Interviewer: The target is an acyl carrier protein from Halobacteria: MSDNIGTAVDEIVSDRLQLDADAFDDETSFEEDLDAESLDIVELAEAVEATLGVHIPDDDLAELGTVGAFKEYVENHTE

The starting binder is an antibody Fv, numbered sequentially along each chain: VH: QVQLVESGGGVVQPGRSLRLSCAASGFTFSKYNMHWVRQAPGKGLEWVAIISERGRRKYYADSVKGRFTISRDNSKNTLHLQMNSLRAEDTAIYYCARDEGGFLRRFRPGDLDVWGQGTTVTVSS VL: QSVLTQPPSVSEAPRQRVTISCSGSSSNFDGKKINWYQQFPGKAPKLLIYYDDERASGVSDRFSGSKSGTSASLAISGLQSEDEAYYYCAAWDYSSVSPVFGGGTKLTVL

In silico complex, binder last:
């Protein structure tokens, strides 16, 4: 289950930020490494809720600056 | 110091177009999400549109989607709102606003910390 | 669509304390942070409180924000005639990717 969730999050990140699968890893920073805009993070949160049913509160979203932090959050809050 | 100045408002007939501008000064414009917010006479605040720091993301209120286009020119520190197919219900004071949110503020947008004084759009037949 | 409900008006005597409420559904309020804006007649809005209870730069400590459950409150202590204004709460709505404003509350100091 968690391996499928991590893969699903990777696919969401790849799709919404228009990245190849090898362009990021768990240590990758959205702002510093991917030059993401703040609304890109909002888009990811919406896609996660729509696809995986995980709602991310404002306080929690504020802490999710890397791909790995984002995946871990979603994995820990699925089901 | 930090200042936003809107322009381009006026009186127009329904179905016509207007283009609003917002000149920014006193801060690094390209670091901030920017919004348009409007207020009809005697009514509350209504959000209209947001544009991301470099313009890759744009979102609109349902009431203006398909008719209004937000844009920015970071080399000139200007924000714009192209308003097409104007209707009587678009009559309002239009404010531009700076969004303090984003990466510096926990990735959550919506903290509108600097506002212009507004420009008035009147749509009447 | 997200809806934030505020009383249309509140009034209180000078030097007293007034509270302005803002409520929404649990789905709109759970995990969300609330902002408050002050608007004097004929003037642009001004950010007063953000992130539920953080005062914006230059805002008097007579203003405070709080949030509990599906309700948020703006409290103004030591009420002065200069506090007469409209007050709007706002929250970010993830589904529409937009801020949502409450209907506004007119504060009168009697």
């Amino acid at each position: 289950m968690s391996d499928n969730i991590g893969t699903a999050v990777d696919e969401i990140v790849s799709d919404r930020l228009q990245l190849d699968a090898d362009a990021f890893d768990d240590e990758t920073s959205f702002e510093e490494d991917l030059d993401a805009e703040s609304l890109d993070i909002v888009e990811l949160a919406e896609a996660v809720e729509a696809t995986l049913g995980v709602h991310i509160p404002d306080d929690d979203l504020a802490e999710l600056g890397t791909v790995g932090a984002f995946k871990e959050y979603v994995e820990n809050h699925t089901e | 110091q930090v200042q936003l100045v809107e322009s381009g408002g006026g009186v127009v007939q329904p179905g016509r177009s207007l283009r609003l501008s917002c000149a920014a000064s006193g801060f690094t414009f390209s670091k901030y999400n920017m919004h348009w917010v409007r207020q009809a006479p005697g009514k509350g605040l209504e959000w209209v549109a947001i544009i991301s720091e470099r313009g890759r993301r744009k979102y609109y209120a349902d009431s203006v989607k398909g008719r209004f286009t937000i844009s920015r020119d970071n080399s000139k520190n200007t924000l714009h709102l192209q308003m097409n197919s104007l209707r009587a219900e678009d009559t309002a004071i239009y404010y531009c606003a700076r969004d303090e949110g984003g990466f510096l503020r926990r990735f959550r947008p919506g903290d509108l910390d600097v506002w212009g004084q507004g420009t008035t759009v009147t749509v009447s037949s | 669509q997200s809806v934030l409900t505020q009383p249309p008006s509140v009034s209180e005597a000078p030097r007293q304390r007034v509270t302005i409420s803002c409520s929404g559904s649990s789905s709109n309020f759970d995990g969300k942070k609330i902002n408050w804006y002050q608007q004097f007649p004929g003037k642009a809005p001004k950010l007063l409180i953000y992130y539920d209870d953080e005062r914006a730069s230059g805002v008097s400590d007579r203003f405070s924000g709080s949030k509990s459950g599906t309700s948020a409150s703006l409290a103004i202590s030591g009420l002065q005639s200069e506090d007469e204004a409209y007050y709007y709460c706002a929250a970010w709505d993830y589904s529409s990717v937009s801020p949502v404003f409450g209907g506004g509350t007119k504060l009168t100091v009697l």

Where do they meet?

Designer: On an acidic, mostly helical surface surrounding the target's hydrophobic Leu39, Ile41 and Val42. Heavy-chain CDR-H2 runs along target Asp35 to Glu43, CDR-H3 covers the hydrophobic patch, and the light chain reaches target Asp58 and Asp59. All structures and binding changes here are computed, not measured.

Interviewer: Following light-chain p.Trp92Tyr, how does binding compare with the starting design, our incumbent?

Designer: It is predicted to bind comparably. The CDR-L3 tryptophan rests against target Leu39 and Val42, while the smaller tyrosine only grazes them. That packing seems dispensable, and the incumbent stays.

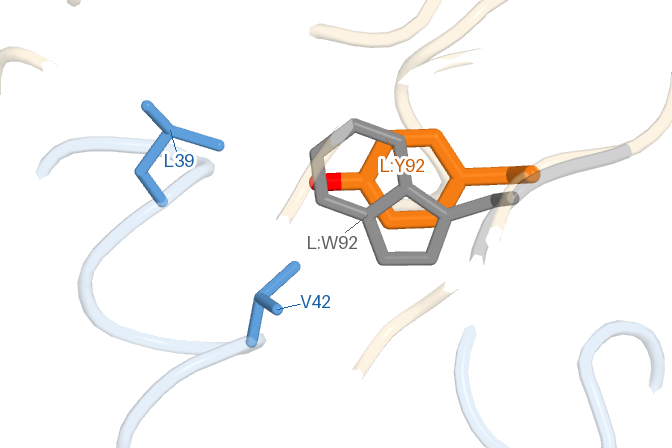
Light-chain p.Trp92Tyr beside target Leu39 and Val42, with the old side chain gray, the new one orange and target residues blue. The close-ups each come from a single predicted structure, whose polar contacts are dashed; a bond that most other predictions lack is treated as absent in the text.

Interviewer: Is heavy-chain p.Arg54Gln something I'd regret ordering, binding-wise?

Designer: Not really; predicted binding is about the same, so arginine stays. Glutamine gives up the salt bridge and hydrogen bond to target Asp35 and the packing against Glu37, and heavy-chain Arg56 loses its bridge to target Asp40. The backbone hydrogen bond to target Glu37 survives, which may help keep CDR-H2 seated.

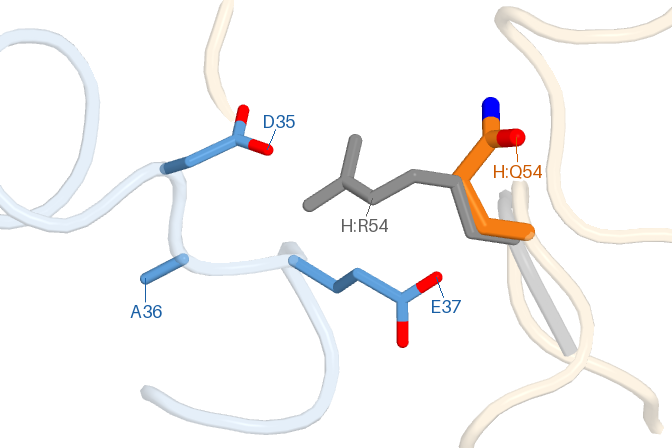
Heavy-chain p.Arg54Gln with target Asp35, Ala36 and Glu37.

Interviewer: Would you expect heavy-chain p.Tyr59Arg to loosen the binder's hold?

Designer: No, the modelled hold is essentially unchanged. This CDR-H2 tyrosine lies against target Leu39 and Glu43 and hydrogen-bonds to the latter. Arginine substitutes a salt bridge to that glutamate, while the backbone of light-chain Asp30 gains a hydrogen bond to target His55. It looks like an even trade, and isn't kept.

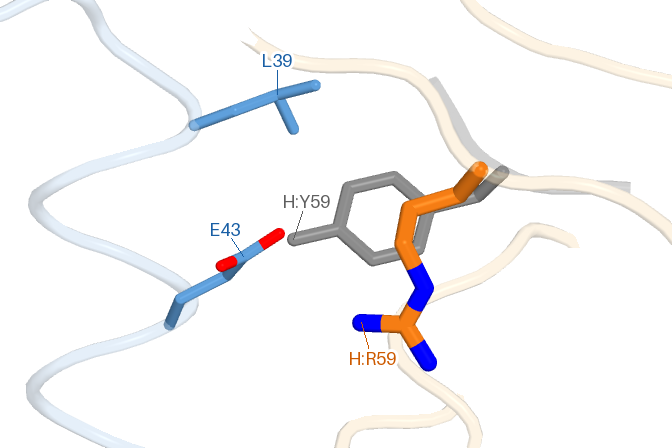
Heavy-chain p.Tyr59Arg with target Leu39 and Glu43.

Interviewer: And how does heavy-chain p.Tyr59Val compare with the incumbent?

Designer: Comparably, by prediction. The short valine makes no lasting contact with the target, so the tyrosine's packing and hydrogen bond appear to add little overall. With nothing gained, tyrosine remains.

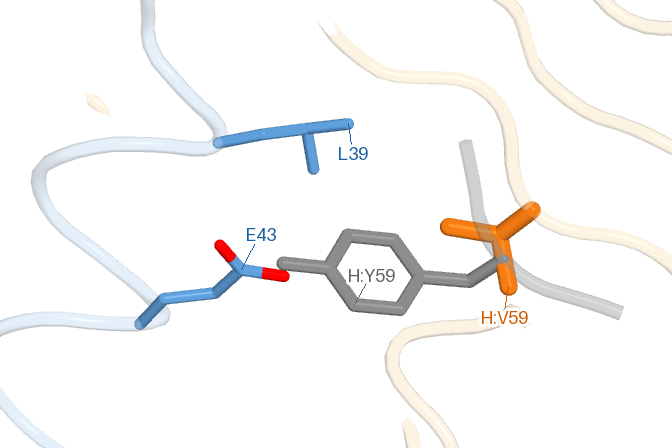
Heavy-chain p.Tyr59Val with target Leu39 and Glu43.

Interviewer: Would I regret ordering light-chain p.Tyr51Asn?

Designer: Not really; computed binding is similar, and the incumbent stands. Asparagine drops this CDR-L2 position's hydrogen bond to target Asp59, while heavy-chain Arg57 picks up packing against target Asp40. A hydrogen bond that water can replace is often worth little, which may apply here.

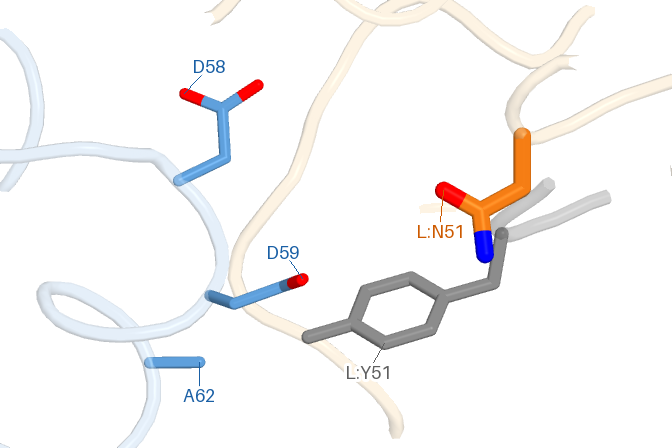
Light-chain p.Tyr51Asn with target Asp58, Asp59 and Ala62.

Interviewer: Would heavy-chain p.Glu53Tyr loosen the hold?

Designer: Yes, it is predicted to loosen. Although this CDR-H2 glutamate sits near the like-charged target Glu37, it hydrogen-bonds to both the backbone and side chain of target Ser38. Tyrosine still leans on target Glu37 but loses those bonds, and heavy-chain Ser52 and Arg56 stop packing against that residue. I infer that the hydrogen bonds outweigh the repulsion. Glutamate stays.

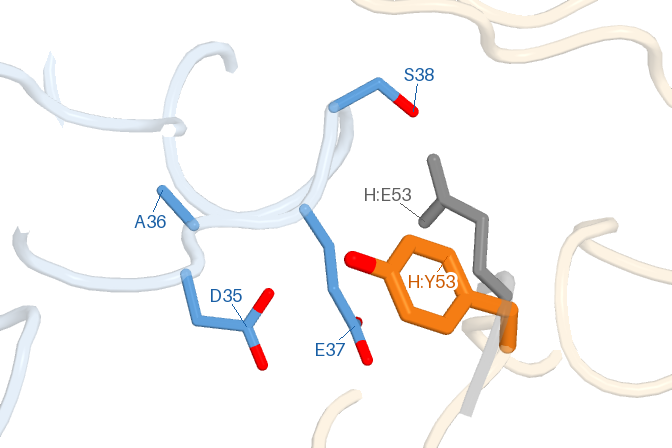
Heavy-chain p.Glu53Tyr with target Asp35, Ala36, Glu37 and Ser38.

Interviewer: Following heavy-chain p.Phe103Ser, how does the mutant compare?

Designer: Its predicted binding is about level with the incumbent's. The CDR-H3 phenylalanine touches target Glu31, Ala36, Glu37, Ser38 and Ile41, and serine holds on to none of them. The contacts don't explain why that loss is tolerated. Phenylalanine is retained.

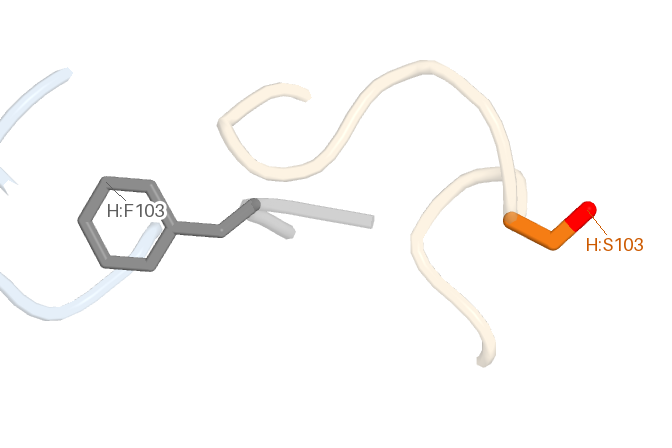
Heavy-chain p.Phe103Ser, with the old binder laid onto the new pose and no target residue near enough to draw.

Interviewer: Is light-chain p.Ser95Tyr an order I'd regret?

Designer: Not really; binding is expected to stay much the same. Serine and tyrosine alike just brush target Glu46 from CDR-L3, so the ring seems to find nothing useful to cover. The mutation is set aside.

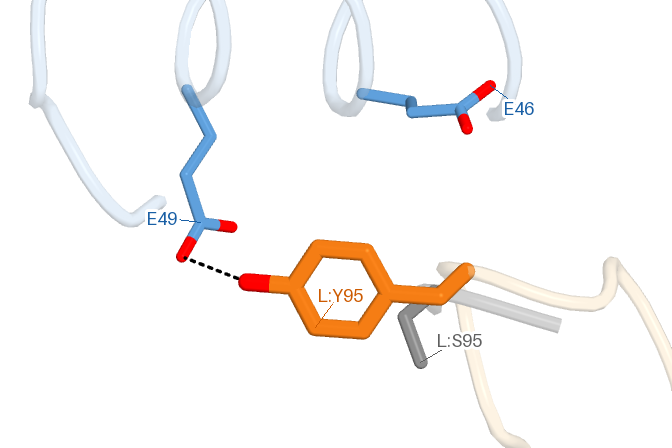
Light-chain p.Ser95Tyr with target Glu46 and Glu49.

Interviewer: Do you expect heavy-chain p.Arg108Glu to weaken the grip?

Designer: No, the computed grip is about the same. The CDR-H3 arginine forms a salt bridge with target Asp58; glutamate still lies against it, but now brings a like charge. Ordinarily that would cost something, so the contacts leave this result unexplained. Arginine stays.

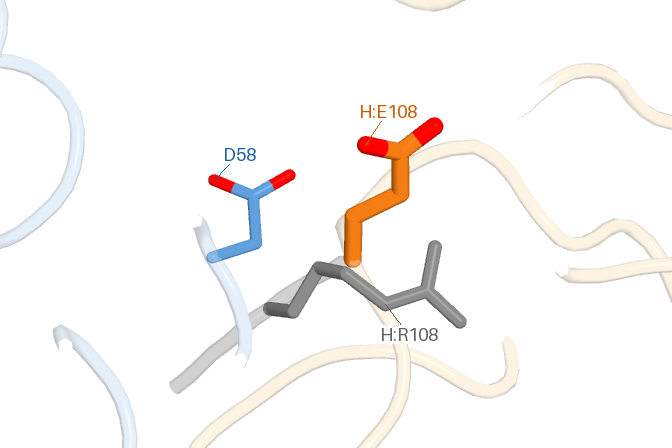
Heavy-chain p.Arg108Glu with target Asp58.

Interviewer: How does binding compare after heavy-chain p.Phe107Ile?

Designer: The mutant is predicted to bind better, and becomes the incumbent. In CDR-H3, phenylalanine lies across target Ile41, Ala62, Leu64 and Gly65. Isoleucine keeps Ile41 and Ala62 and exchanges the others for target Ser38 and Leu61, while heavy-chain Pro109 comes off target Val42. A compact, branched side chain may fit between these helices better than a flat ring.

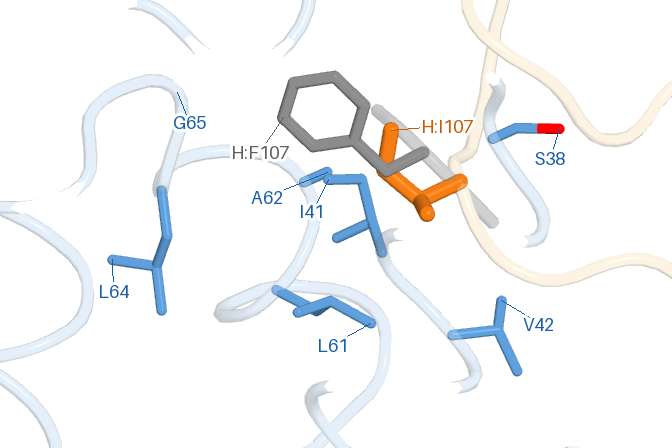
Heavy-chain p.Phe107Ile with target Ser38, Ile41, Leu61, Ala62, Leu64 and Gly65.

Interviewer: Would I regret adding heavy-chain p.Arg56Lys?

Designer: Not really; predicted binding hardly moves. Either residue hydrogen-bonds from CDR-H2 to the backbone of target Asp35 and rests against Glu37. Lysine adds a salt bridge to target Asp35 but loses the backbone hydrogen bond to target Glu37, changes that may cancel. The incumbent keeps arginine.

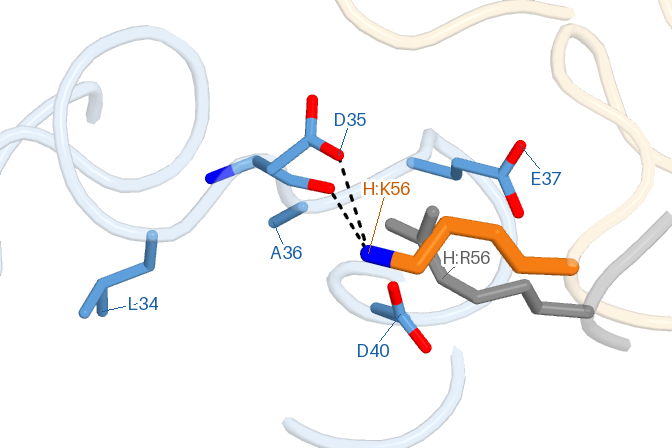
Heavy-chain p.Arg56Lys with target Asp35, Glu37 and Asp40.

Interviewer: On this incumbent, would light-chain p.Trp92Tyr loosen the hold?

Designer: No, it tightens the predicted hold, and is carried forward with heavy-chain Ile107. Here the tryptophan only skims target Val42, as does tyrosine, so direct contacts don't explain the gain. The same mutation is neutral in the starting design, where tryptophan has more packing to lose; its value appears to depend on the residue at heavy-chain 107.

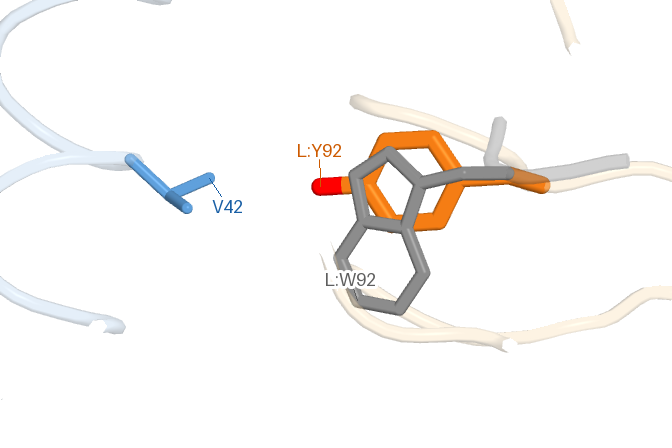
Light-chain p.Trp92Tyr with target Val42.

Interviewer: Following heavy-chain p.Gly110Tyr, how does the binder compare?

Designer: It is predicted to bind worse. The glycine has no stable target contact, whereas tyrosine packs against and hydrogen-bonds to target Asp58, and light-chain Tyr51 gains a hydrogen bond to target Asp59. Those additions don't account for a decline. Perhaps CDR-H3 needs glycine's small size or backbone freedom here, and glycine stays.

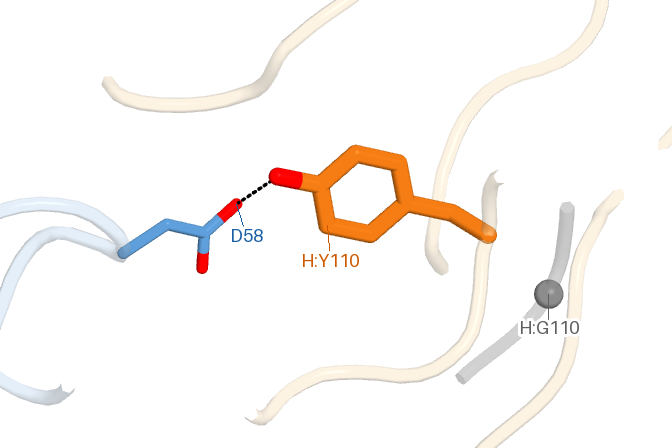
Heavy-chain p.Gly110Tyr with target Asp58.

Interviewer: Is light-chain p.Val97Ser something I'd regret ordering?

Designer: Probably; computed binding gets worse, so valine stays. From CDR-L3, it lightly touches target Leu39 and Val42, whereas serine hydrogen-bonds to target Glu46. Elsewhere, heavy-chain Arg108 gains a salt bridge to target Glu49 and packing against Leu61, and light-chain Lys33 bridges to target Asp59. But heavy-chain Glu53 loses its bond to the backbone of target Ser38. That loss, or poorer cover for the hydrophobic patch, may outweigh the gains.

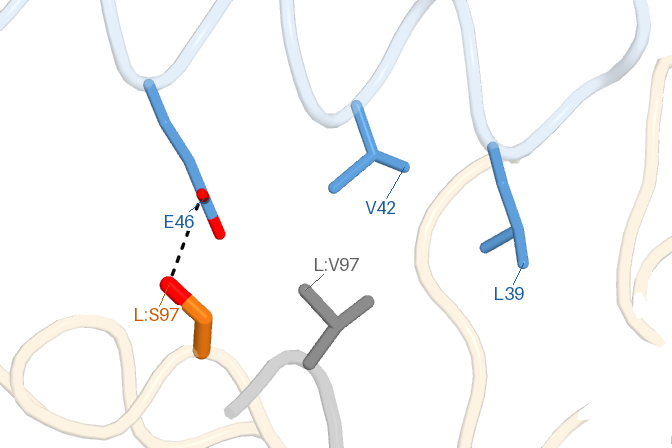
Light-chain p.Val97Ser with target Leu39, Val42 and Glu46.

Interviewer: Would you expect light-chain p.Tyr94Asp to loosen the hold?

Designer: No, the modelled hold tightens, making this the incumbent. The CDR-L3 tyrosine rests against target His55; aspartate gives that up and sits near the like-charged target Glu46. Any benefit probably arises elsewhere: heavy-chain Arg106 gains a salt bridge to target Asp58, and heavy-chain Arg108 bridges to target Glu49 and packs against Leu61. Those Arg108 contacts also appear with light-chain p.Val97Ser, so they alone don't guarantee improvement.

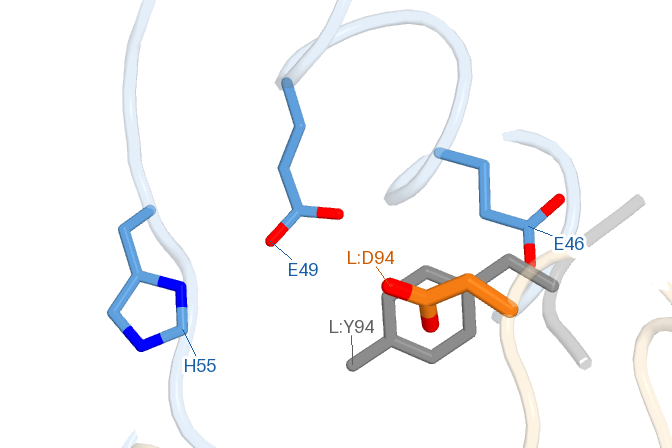
Light-chain p.Tyr94Asp with target Glu46, Glu49 and His55.

Interviewer: How does heavy-chain p.Arg56Lys compare with this incumbent?

Designer: It is predicted to bind far worse, and is dropped. Lysine preserves arginine's contacts with target Asp35 and Glu37 and adds a salt bridge to Asp40. Heavy-chain Arg106 gains a bridge to target Asp59, and heavy-chain Arg108 settles against target Asp58, while heavy-chain Arg57 loses its packing against target Glu43. That hardly explains so large a fall. Since the same mutation is neutral earlier, the surrounding sequence seems to matter.

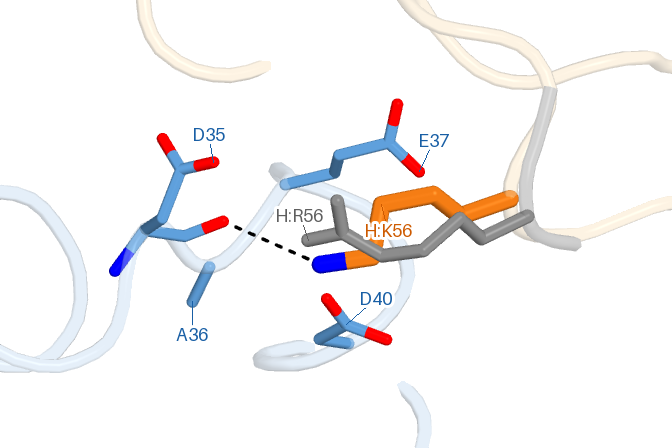
Heavy-chain p.Arg56Lys with target Asp35, Ala36, Glu37 and Asp40.

Interviewer: Which design comes out best overall?

Designer: The one combining heavy-chain p.Phe107Ile with light-chain p.Trp92Tyr/p.Tyr94Asp. It is predicted to bind far better than the start, with a confidently modelled interface. Its sequence is: VH: QVQLVESGGGVVQPGRSLRLSCAASGFTFSKYNMHWVRQAPGKGLEWVAIISERGRRKYYADSVKGRFTISRDNSKNTLHLQMNSLRAEDTAIYYCARDEGGFLRRIRPGDLDVWGQGTTVTVSS VL: QSVLTQPPSVSEAPRQRVTISCSGSSSNFDGKKINWYQQFPGKAPKLLIYYDDERASGVSDRFSGSKSGTSASLAISGLQSEDEAYYYCAAYDDSSVSPVFGGGTKLTVL

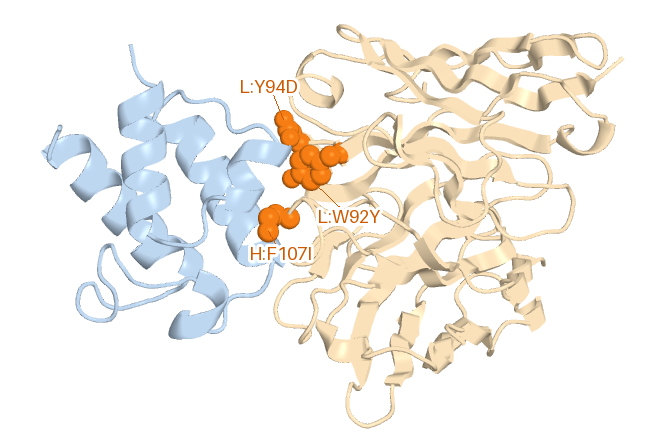
The whole final complex, with the target pale blue, the binder pale orange and side chains that differ from the start as orange spheres.

Interviewer: So what does this target want from a binder?

Designer: The predictions favor a hydrophobic centre bordered by well-placed polar groups. At heavy-chain 107 they prefer branched isoleucine to phenylalanine against target Ile41 and Leu61, and at light-chain 97, valine to serine. At heavy-chain 53 they favor glutamate, accepting hydrogen bonds from target Ser38. Heavy-chain Ile50 and Pro109 cover target Leu39, and heavy-chain Arg57 pairs with target Asp40 and Glu43, though no mutant tests those positions.

In the final context, the predictions also favor arginine at heavy-chain 56, aspartate at light-chain 94, and tyrosine at light-chain 92, which ends up hydrogen-bonded to target Glu46. Heavy-chain 54, 59, 103 and 108 and light-chain 51 and 95 tolerate the replacements tried, at least in the starting design.

The predictions argue against tyrosine at heavy-chain 53 or 110, against treating lysine as a safe stand-in for heavy-chain Arg56, and against removing a binder's acidic residues merely because this target is acidic.